Researcher: The target is the probable transcription termination protein NusA from Thermoplasma acidophilum, possibly just one domain: MEMNEITVDNETMAHIAIFEKIARIELMECVENEDMILFVVGEHKMAEMFRKNKEVISQLKEKINKHILVAEVSRDLLTFVRNIFFRYGVNEIQISWKNNRTDIVVGVKPEEIGKVIGKEGKNIKLFKDAVSRYFNVNSISVKQ

The starting nanobody, numbered sequentially rather than by an antibody scheme, is: QVQLVESGGGLVQPGGSLRLSCAASGFTIEGSIMTWVRQAPGKGPEWIAVITSFGRKYRTDSTKGRFTISRDNAKNTLYLQMTSLKPEDTALYYCAKESDDDDDDDYRGPGTQVTVSS

Co-folded model of the target and the binder:
């Protein structure tokens, strides 16, 4: 059963309010760790957001002292994964099914691998958590 | 002139329930970002719940799902339904309207006291 109410900690609640004031589009999901925050928005909403305000990312960064990522949701898993990893120069996405498990391997620019994984894998775990809100995914990992 | 007036607080026994109200005037709560905040003696403010301008509801994990934000647009009134109240919920509860401009201060009401004691 889908609930209209989502539980978040106080820091994330404040960041959600900041996003809605600045971006003025509906937020679908917000996940964060100590280093970064990922805002998931509706399909086709990124173009609308930037047409309204070209300064959205810089304004968010001014208020939220973290790396800011914004990605559009998609009903297609491949597209959603590409949207999340776009800023890291995603060049390959391998999706495999084994034993009713979906495993995803993404290829990104070599210089971005460390950022995508993050300290102790915190960032790749964040990305997996975000995708898992919408798709039944067992793992997401980075190639090379 | 934006005004927010909270009511519904009081003394309640542990395990009890209360519904707090926040009557708004000078603006329409539909389409606004509205929050409930509490402040216990000697502590900083704690955001409890928010209803966004698009109607999505978020709540703090610290209350373990016991508190639910809602609104009645026809009455221009915000609510906080509190259940299974505990002594640590004792605080001044107030509602706030997030400013449309990120440079402006938010509007807040004077609050309503909730005291949970045997």
């Amino acid at each position: 059963m889908e609930m209209n109410e989502i539980t978040v900690d106080n820091e994330t609640m404040a960041h959600i309010a900041i996003f809605e004031k600045i971006a003025r589009i509906e937020l679908m999901e917000c996940v964060e760790n100590e280093d970064m925050i990922l805002f998931v928005v509706g399909e086709h909403k990124m173009a609308e957001m930037f047409r309204k305000n070209k300064e959205v990312i810089s304004q968010l960064k001014e208020k939220i002292n973290k790396h800011i990522l914004v990605a559009e949701v998609s009903r297609d898993l491949l597209t959603f994964v590409r949207n999340i990893f776009f800023r890291y120069g995603v060049n390959e996405i391998q999706i495999s099914w084994k034993n009713n498990r979906t495993d995803i391997v993404v290829g990104v620019k070599p210089e971005e691998i460390g950022k995508v994984i993050g300290k102790e894998g915190k960032n790749i775990k964040l990305f997996k958590d975000a995708v898992s809100r919408y798709f039944n995914v067992n793992s997401i990992s980075v190639k090379q | 002139q934006v005004q927010l007036v909270e009511s519904g607080g009081g003394l309640v026994q542990p395990g009890g329930s209360l519904r707090l109200s926040c009557a708004a005037s000078g603006f329409t709560i539909e389409g606004s970002i509205m929050t409930w905040v509490r402040q216990a003696p000697g502590k900083g403010p704690e955001w409890i719940a928010v209803i966004t301008s698009f109607g999505r509801k978020y709540r703090t994990d610290s209350t373990k799902g016991r508190f639910t934000i809602s609104r009645d647009n026809a009455k221009n009134t915000l609510y906080l339904q509190m259940t299974s109240l505990k002594p640590e919920d004792t605080a001044l509860y107030y509602c706030a309207k997030e400013s449309d401009d990120d440079d402006d201060d938010d509007y807040r009401g004077p609050g309503t006291q909730v005291t949970v004691s045997s």

Where do they meet?

Modeller: Binder residues 57, 59 and 61 pair backbones with a target strand at I6 and V8. Binder W47 and V50 cover helical target M13, while the CDR loops reach target E20, K21 and the loop around R24. All structures and outcomes here are computed predictions, not assay measurements.

Researcher: What does S99E do in CDR3, where the serine grazes target K21?

Modeller: Predicted binding is about the same, so serine stays. The variant has no reliable pose to interpret.

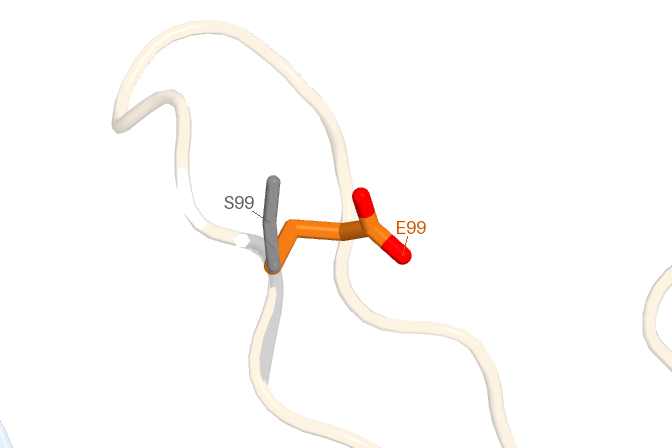
S99E, with no target residue near enough to draw; close-ups show old side chains gray, new ones orange and target residues blue. Each close-up shows one of several predicted models, with close polar atoms joined by dashes; the text counts only contacts that most of the models share.

Researcher: And F54T/K57I/E98N? In CDR2, F54 lies against target E20 and R24 through E26, and K57 against target E5. CDR3's E98 forms a salt bridge with target K21.

Modeller: That variant is predicted to bind worse and is dropped. Its placement is too uncertain to suggest why.

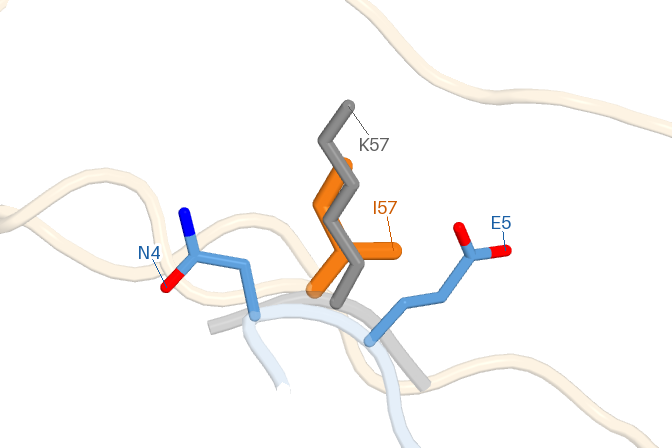
K57I with target N4 and E5.

Researcher: What about I33L/Y58F/E98N? Besides replacing that bridging glutamate, it changes CDR1's I33, against target E20 and K21, and CDR2's Y58, against target I6, V8 and I16.

Modeller: It is predicted to bind far better and becomes the best design so far. L33 meets target A17 and E20, F58 adds target E29, and N98 hydrogen-bonds to target A17's backbone. Binder D106 takes over the bridge to target K21. Losing the hydroxyl may suit the ring's hydrophobic surroundings, but no substitution can be credited alone.

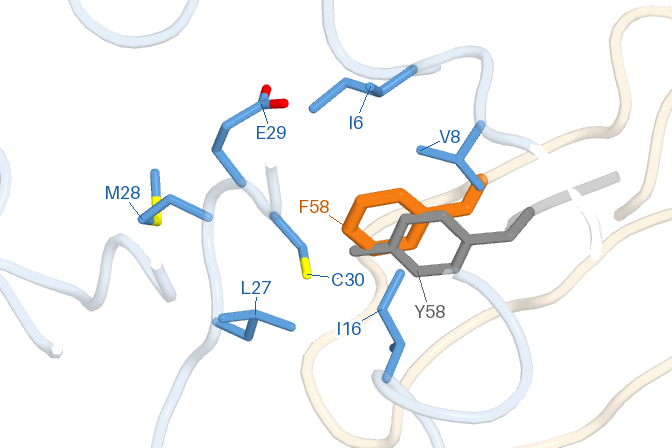
Y58F with target I6, V8, I16 and L27 through C30.

Researcher: From there, F54D/K57P/D102I? F54 touches target I25 and E26, K57 pairs backbones with target N4 and I6, and CDR3's D102 skims target K21 and K63.

Modeller: This one is predicted to bind far worse and is discarded. I102 gains packing, but D54 puts negative charge near target E20 and E26, and P57, lacking a backbone NH, loses the bond to target N4. Either could contribute.

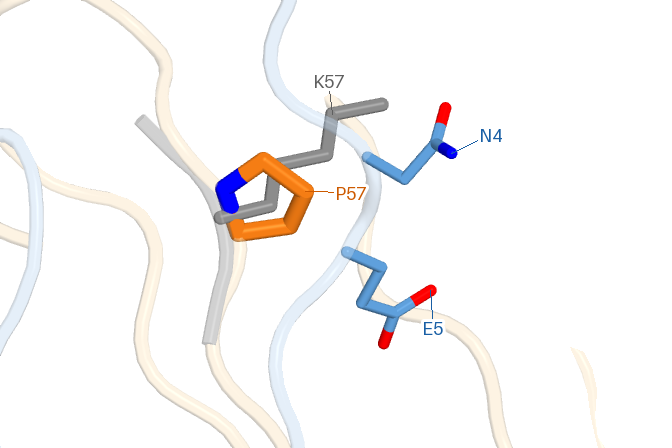
K57P with target N4 and E5.

Researcher: What of S53H alone? This CDR2 serine hydrogen-bonds to target E20.

Modeller: Histidine is predicted to bind far worse here, so serine remains. H53 still bonds to target E20, but the links from binder N98 to target A17 and binder D106 to target K21 disappear. The larger ring may unsettle CDR3.

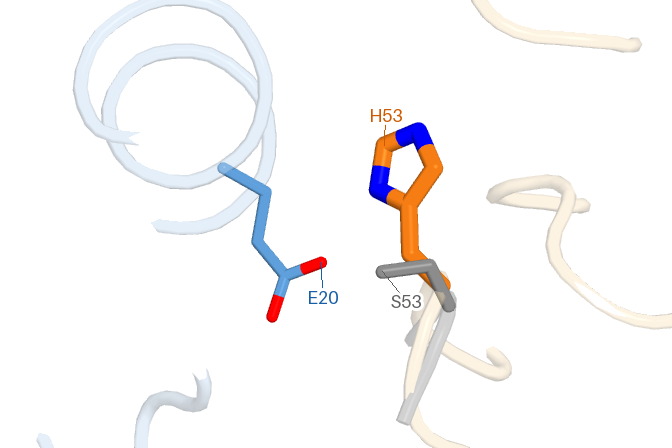
S53H with target E20.

Researcher: And L33V/V50W/S53P/S99R? L33 touches target A17 and E20, V50 covers target M13, S53 bonds to target E20, and S99 brushes target K21.

Modeller: The combination is predicted to bind far worse and is rejected. Without a dependable pose, crowding by tryptophan or backbone strain from proline is only a guess.

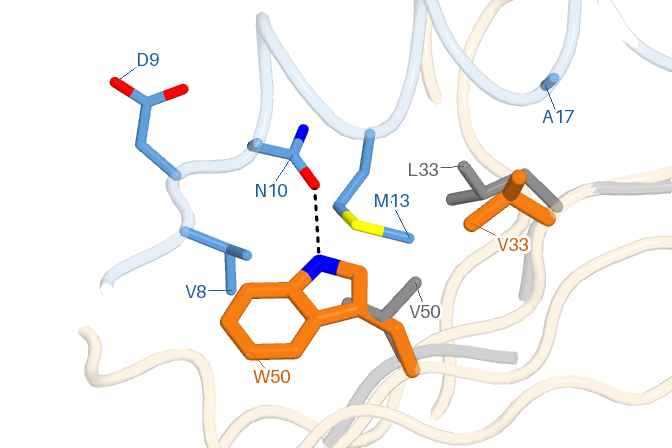
L33V/V50W, with the old binder overlaid on the new pose, beside target V8, D9, N10, M13 and A17.

Researcher: In CDR3, D100 bonds through its backbone to target R24. What happens with D100Y?

Modeller: It is predicted to bind worse, so aspartate stays. Y100 rests against target K21 and R24, but binder W47 leaves target M13 and A17. That lost framework packing may outweigh the gain.

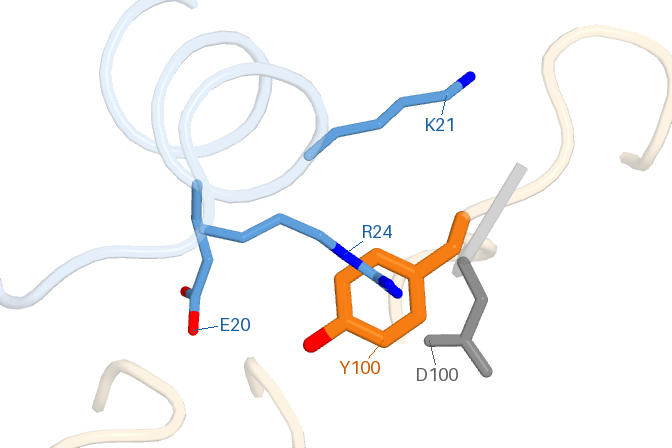
D100Y with target E20, K21 and R24.

Researcher: How about F54W, replacing the ring against target I25 and E26?

Modeller: The variant is predicted to bind slightly better and is carried forward. W54 also reaches target E20 and R24, which may supply the small gain.

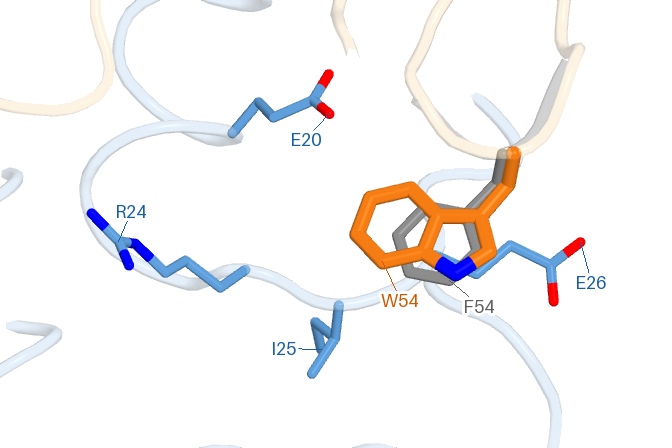
F54W with target E20, R24, I25 and E26.

Researcher: Then G31D/S53H/K57I/S99G? CDR1's G31 has no steady contact, S53 bonds to target E20, K57 lies along target E5 and I6, and S99 now bonds to target K21.

Modeller: This set is predicted to bind slightly better, and all four are kept. D31 grazes target R24, H53 holds target E20 only through its backbone, I57 adds a backbone bond to target N4, and G99 loses serine's bond. S53H alone was harmful, so its effect seems to depend on its surroundings.

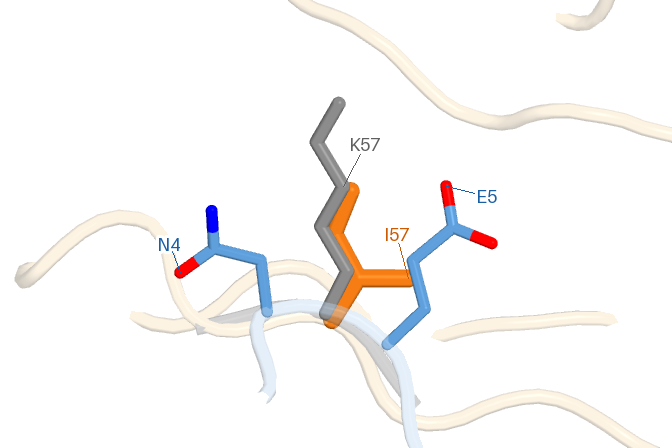
K57I with target N4 and E5.

Researcher: W54 spans target E20 and R24 through E26. What does W54T do?

Modeller: It is predicted to bind better, giving a new best design so far. T54 touches only target E26, but binder H53 gains packing and a side-chain hydrogen bond with target E20, and binder D31's backbone bonds to target R24. The smaller residue may let its neighbours settle.

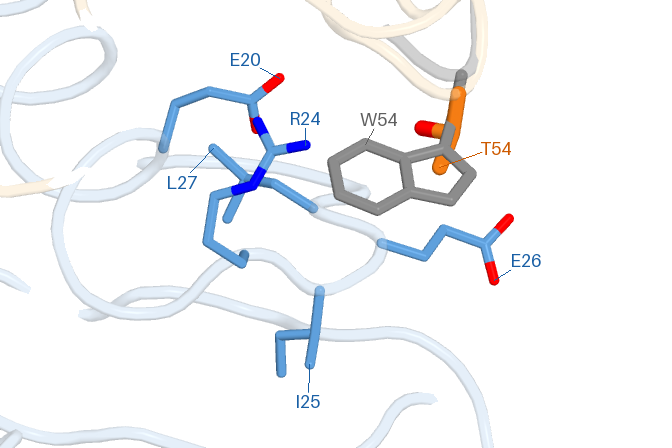
W54T with target E20 and R24 through L27.

Researcher: And L33N/T54Y/I57L/R59M? L33 sits against target I16, A17 and E20, and T54 against target E26. I57 and R59 pair with the target strand, R59 also forming a salt bridge with target E5.

Modeller: Predicted to bind far worse, it is set aside. Strand pairing survives and Y54 adds target I25, but M59 loses the salt bridge and N33 trades its packing for a hydrogen bond to target E20. Both losses are plausible causes.

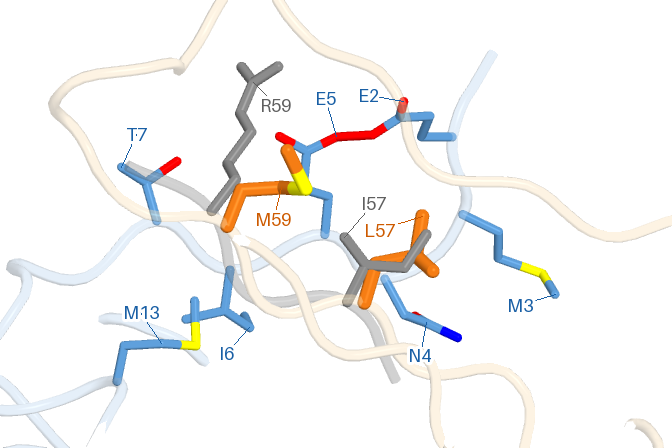
I57L/R59M with target E2 through T7 and M13.

Researcher: What about L33F/I57T/N98D? L33 lies on the target helix, I57 pairs with target I6, and N98 bonds to target A17's backbone.

Modeller: That is predicted to bind far worse and is not kept. F33 loses target I16, T57 loses the strand bond, and D98 swaps the backbone bond for a bridge to target K21. The charge pair apparently cannot compensate.

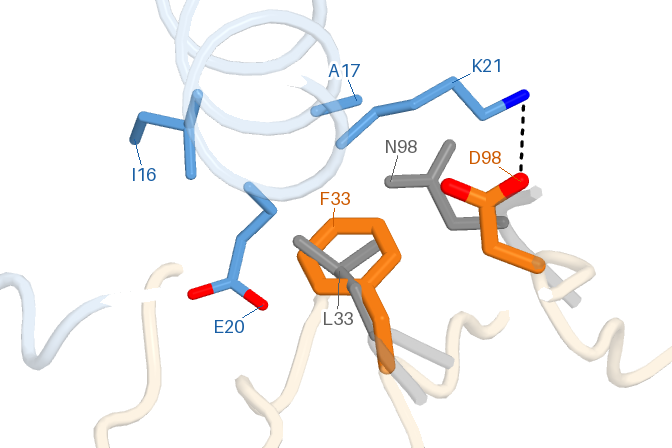
L33F/N98D with target I16, A17, E20 and K21.

Researcher: And S32N/L33A/R56W/N98E? CDR1's S32 has no lasting contact, L33 and N98 meet at target A17, and CDR2's R56 bonds to target M3's backbone and touches target M28.

Modeller: The variant is predicted to bind far worse and is dropped. N32 stays unengaged and W56 gains contacts, but E98 loses the backbone bond, A33 keeps only target E20, and binder W47 loses much of its packing. Poorer coverage of the helix may be responsible.

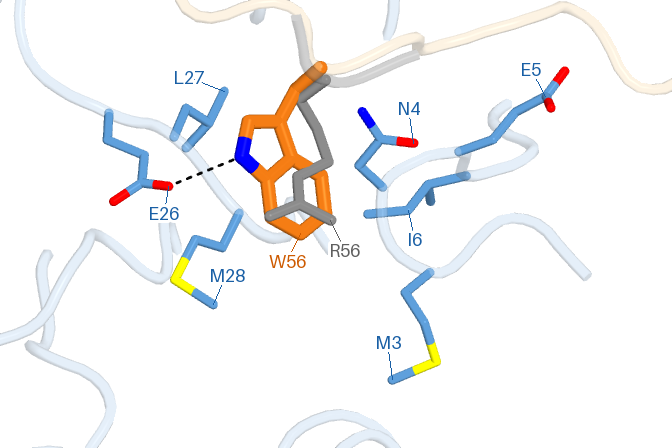
R56W with target M3 through I6 and E26 through M28.

Researcher: How does H53R/T54D/I57P/D102I fare? H53 engages target E20, R24 and I25, T54 touches target E26, I57 pairs with target I6, and D102 bridges to target K63.

Modeller: It is predicted to bind about equally well, so nothing is adopted. R53 bridges to target E20 but nears positive target R24, D54 approaches negative target E20, P57 loses the strand bond, and I102 contacts target K21, I22 and K63. Gains and losses may cancel.

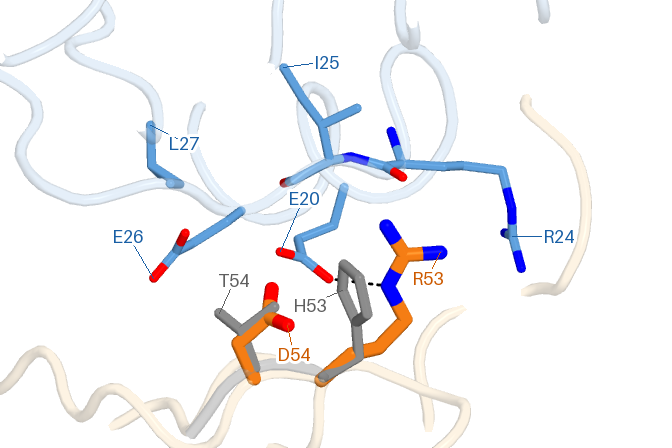
H53R/T54D with target E20 and R24 through L27.

Researcher: What about D101E in CDR3, where aspartate just brushes target K21?

Modeller: Predicted binding hardly changes, and D101 stays. E101 only skims target K21, I22 and Q59, suggesting a peripheral position.

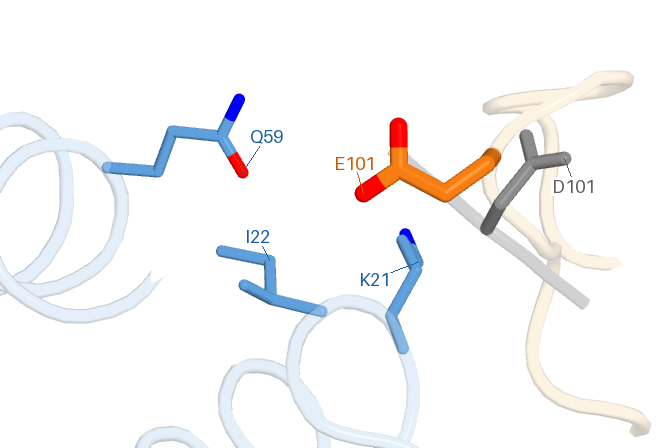
D101E with target K21, I22 and Q59.

Researcher: And D102P, at the salt bridge to target K63?

Modeller: It is predicted to bind much as before and is not retained. P102 leans on target I22 while binder D103 takes over the bridge, so neighbouring aspartates seem able to cover for each other.

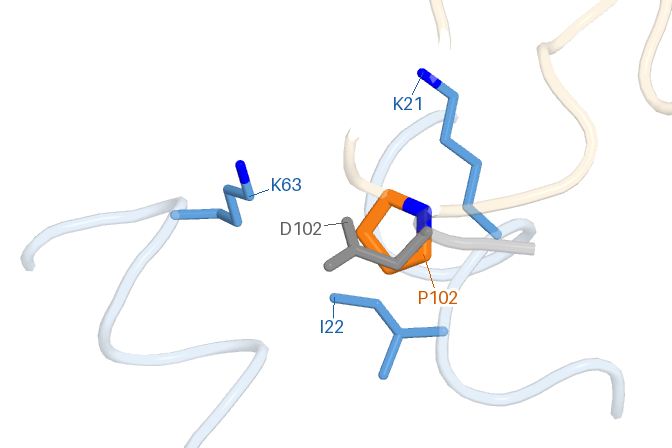
D102P with target K21, I22 and K63.

Researcher: What does H53I do? The histidine bonds to target E20 and also touches target R24 and I25.

Modeller: With isoleucine the design is predicted to bind far worse, so histidine stays. I53 scarcely reaches target E20, and binder L33 loses target I16 and A17. Hydrogen bonding here probably helps position the nearby packing.

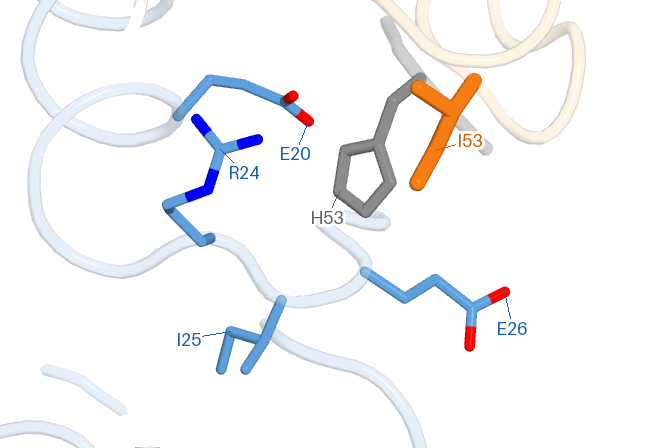
H53I with target E20, R24, I25 and E26.

Researcher: Which design comes out best overall?

Modeller: The one carrying G31D/I33L/S53H/F54T/K57I/Y58F/E98N/S99G, which has a confidently modelled interface and is predicted to bind far better than the start: QVQLVESGGGLVQPGGSLRLSCAASGFTIEDSLMTWVRQAPGKGPEWIAVITHTGRIFRTDSTKGRFTISRDNAKNTLYLQMTSLKPEDTALYYCAKNGDDDDDDDYRGPGTQVTVSS

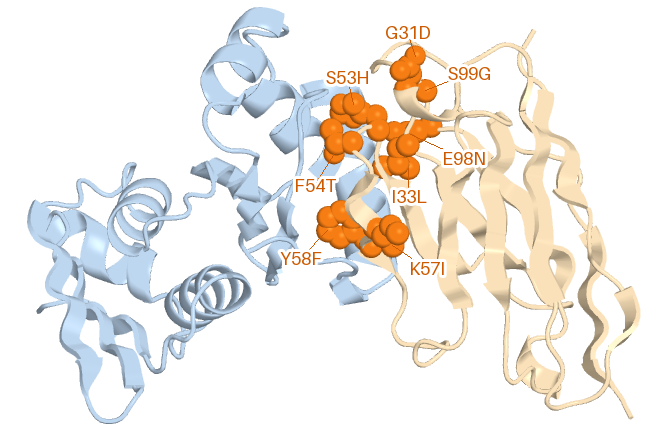
The final complex, with the target pale blue, the binder pale orange and side chains differing from the start as orange spheres.

Researcher: What does this target want from a binder?

Modeller: The predictions favor backbone pairing from binder 57 and 59 to target I6 and V8, with F58 on the hydrophobic patch and R59 opposite target E5. They favor covering the helix with binder L33, W47 and V50, with N98 bonding to its backbone and CDR3 aspartates facing target K21 and K63. Most of this rests on contacts and grouped substitutions.

Single substitutions give firmer guidance: in the final setting, binder 53 favors a hydrogen-bonding partner for target E20, and 54 favors small threonine over tryptophan. The predictions discourage isoleucine at 53 and new contacts gained by pulling L33 or W47 off the helix.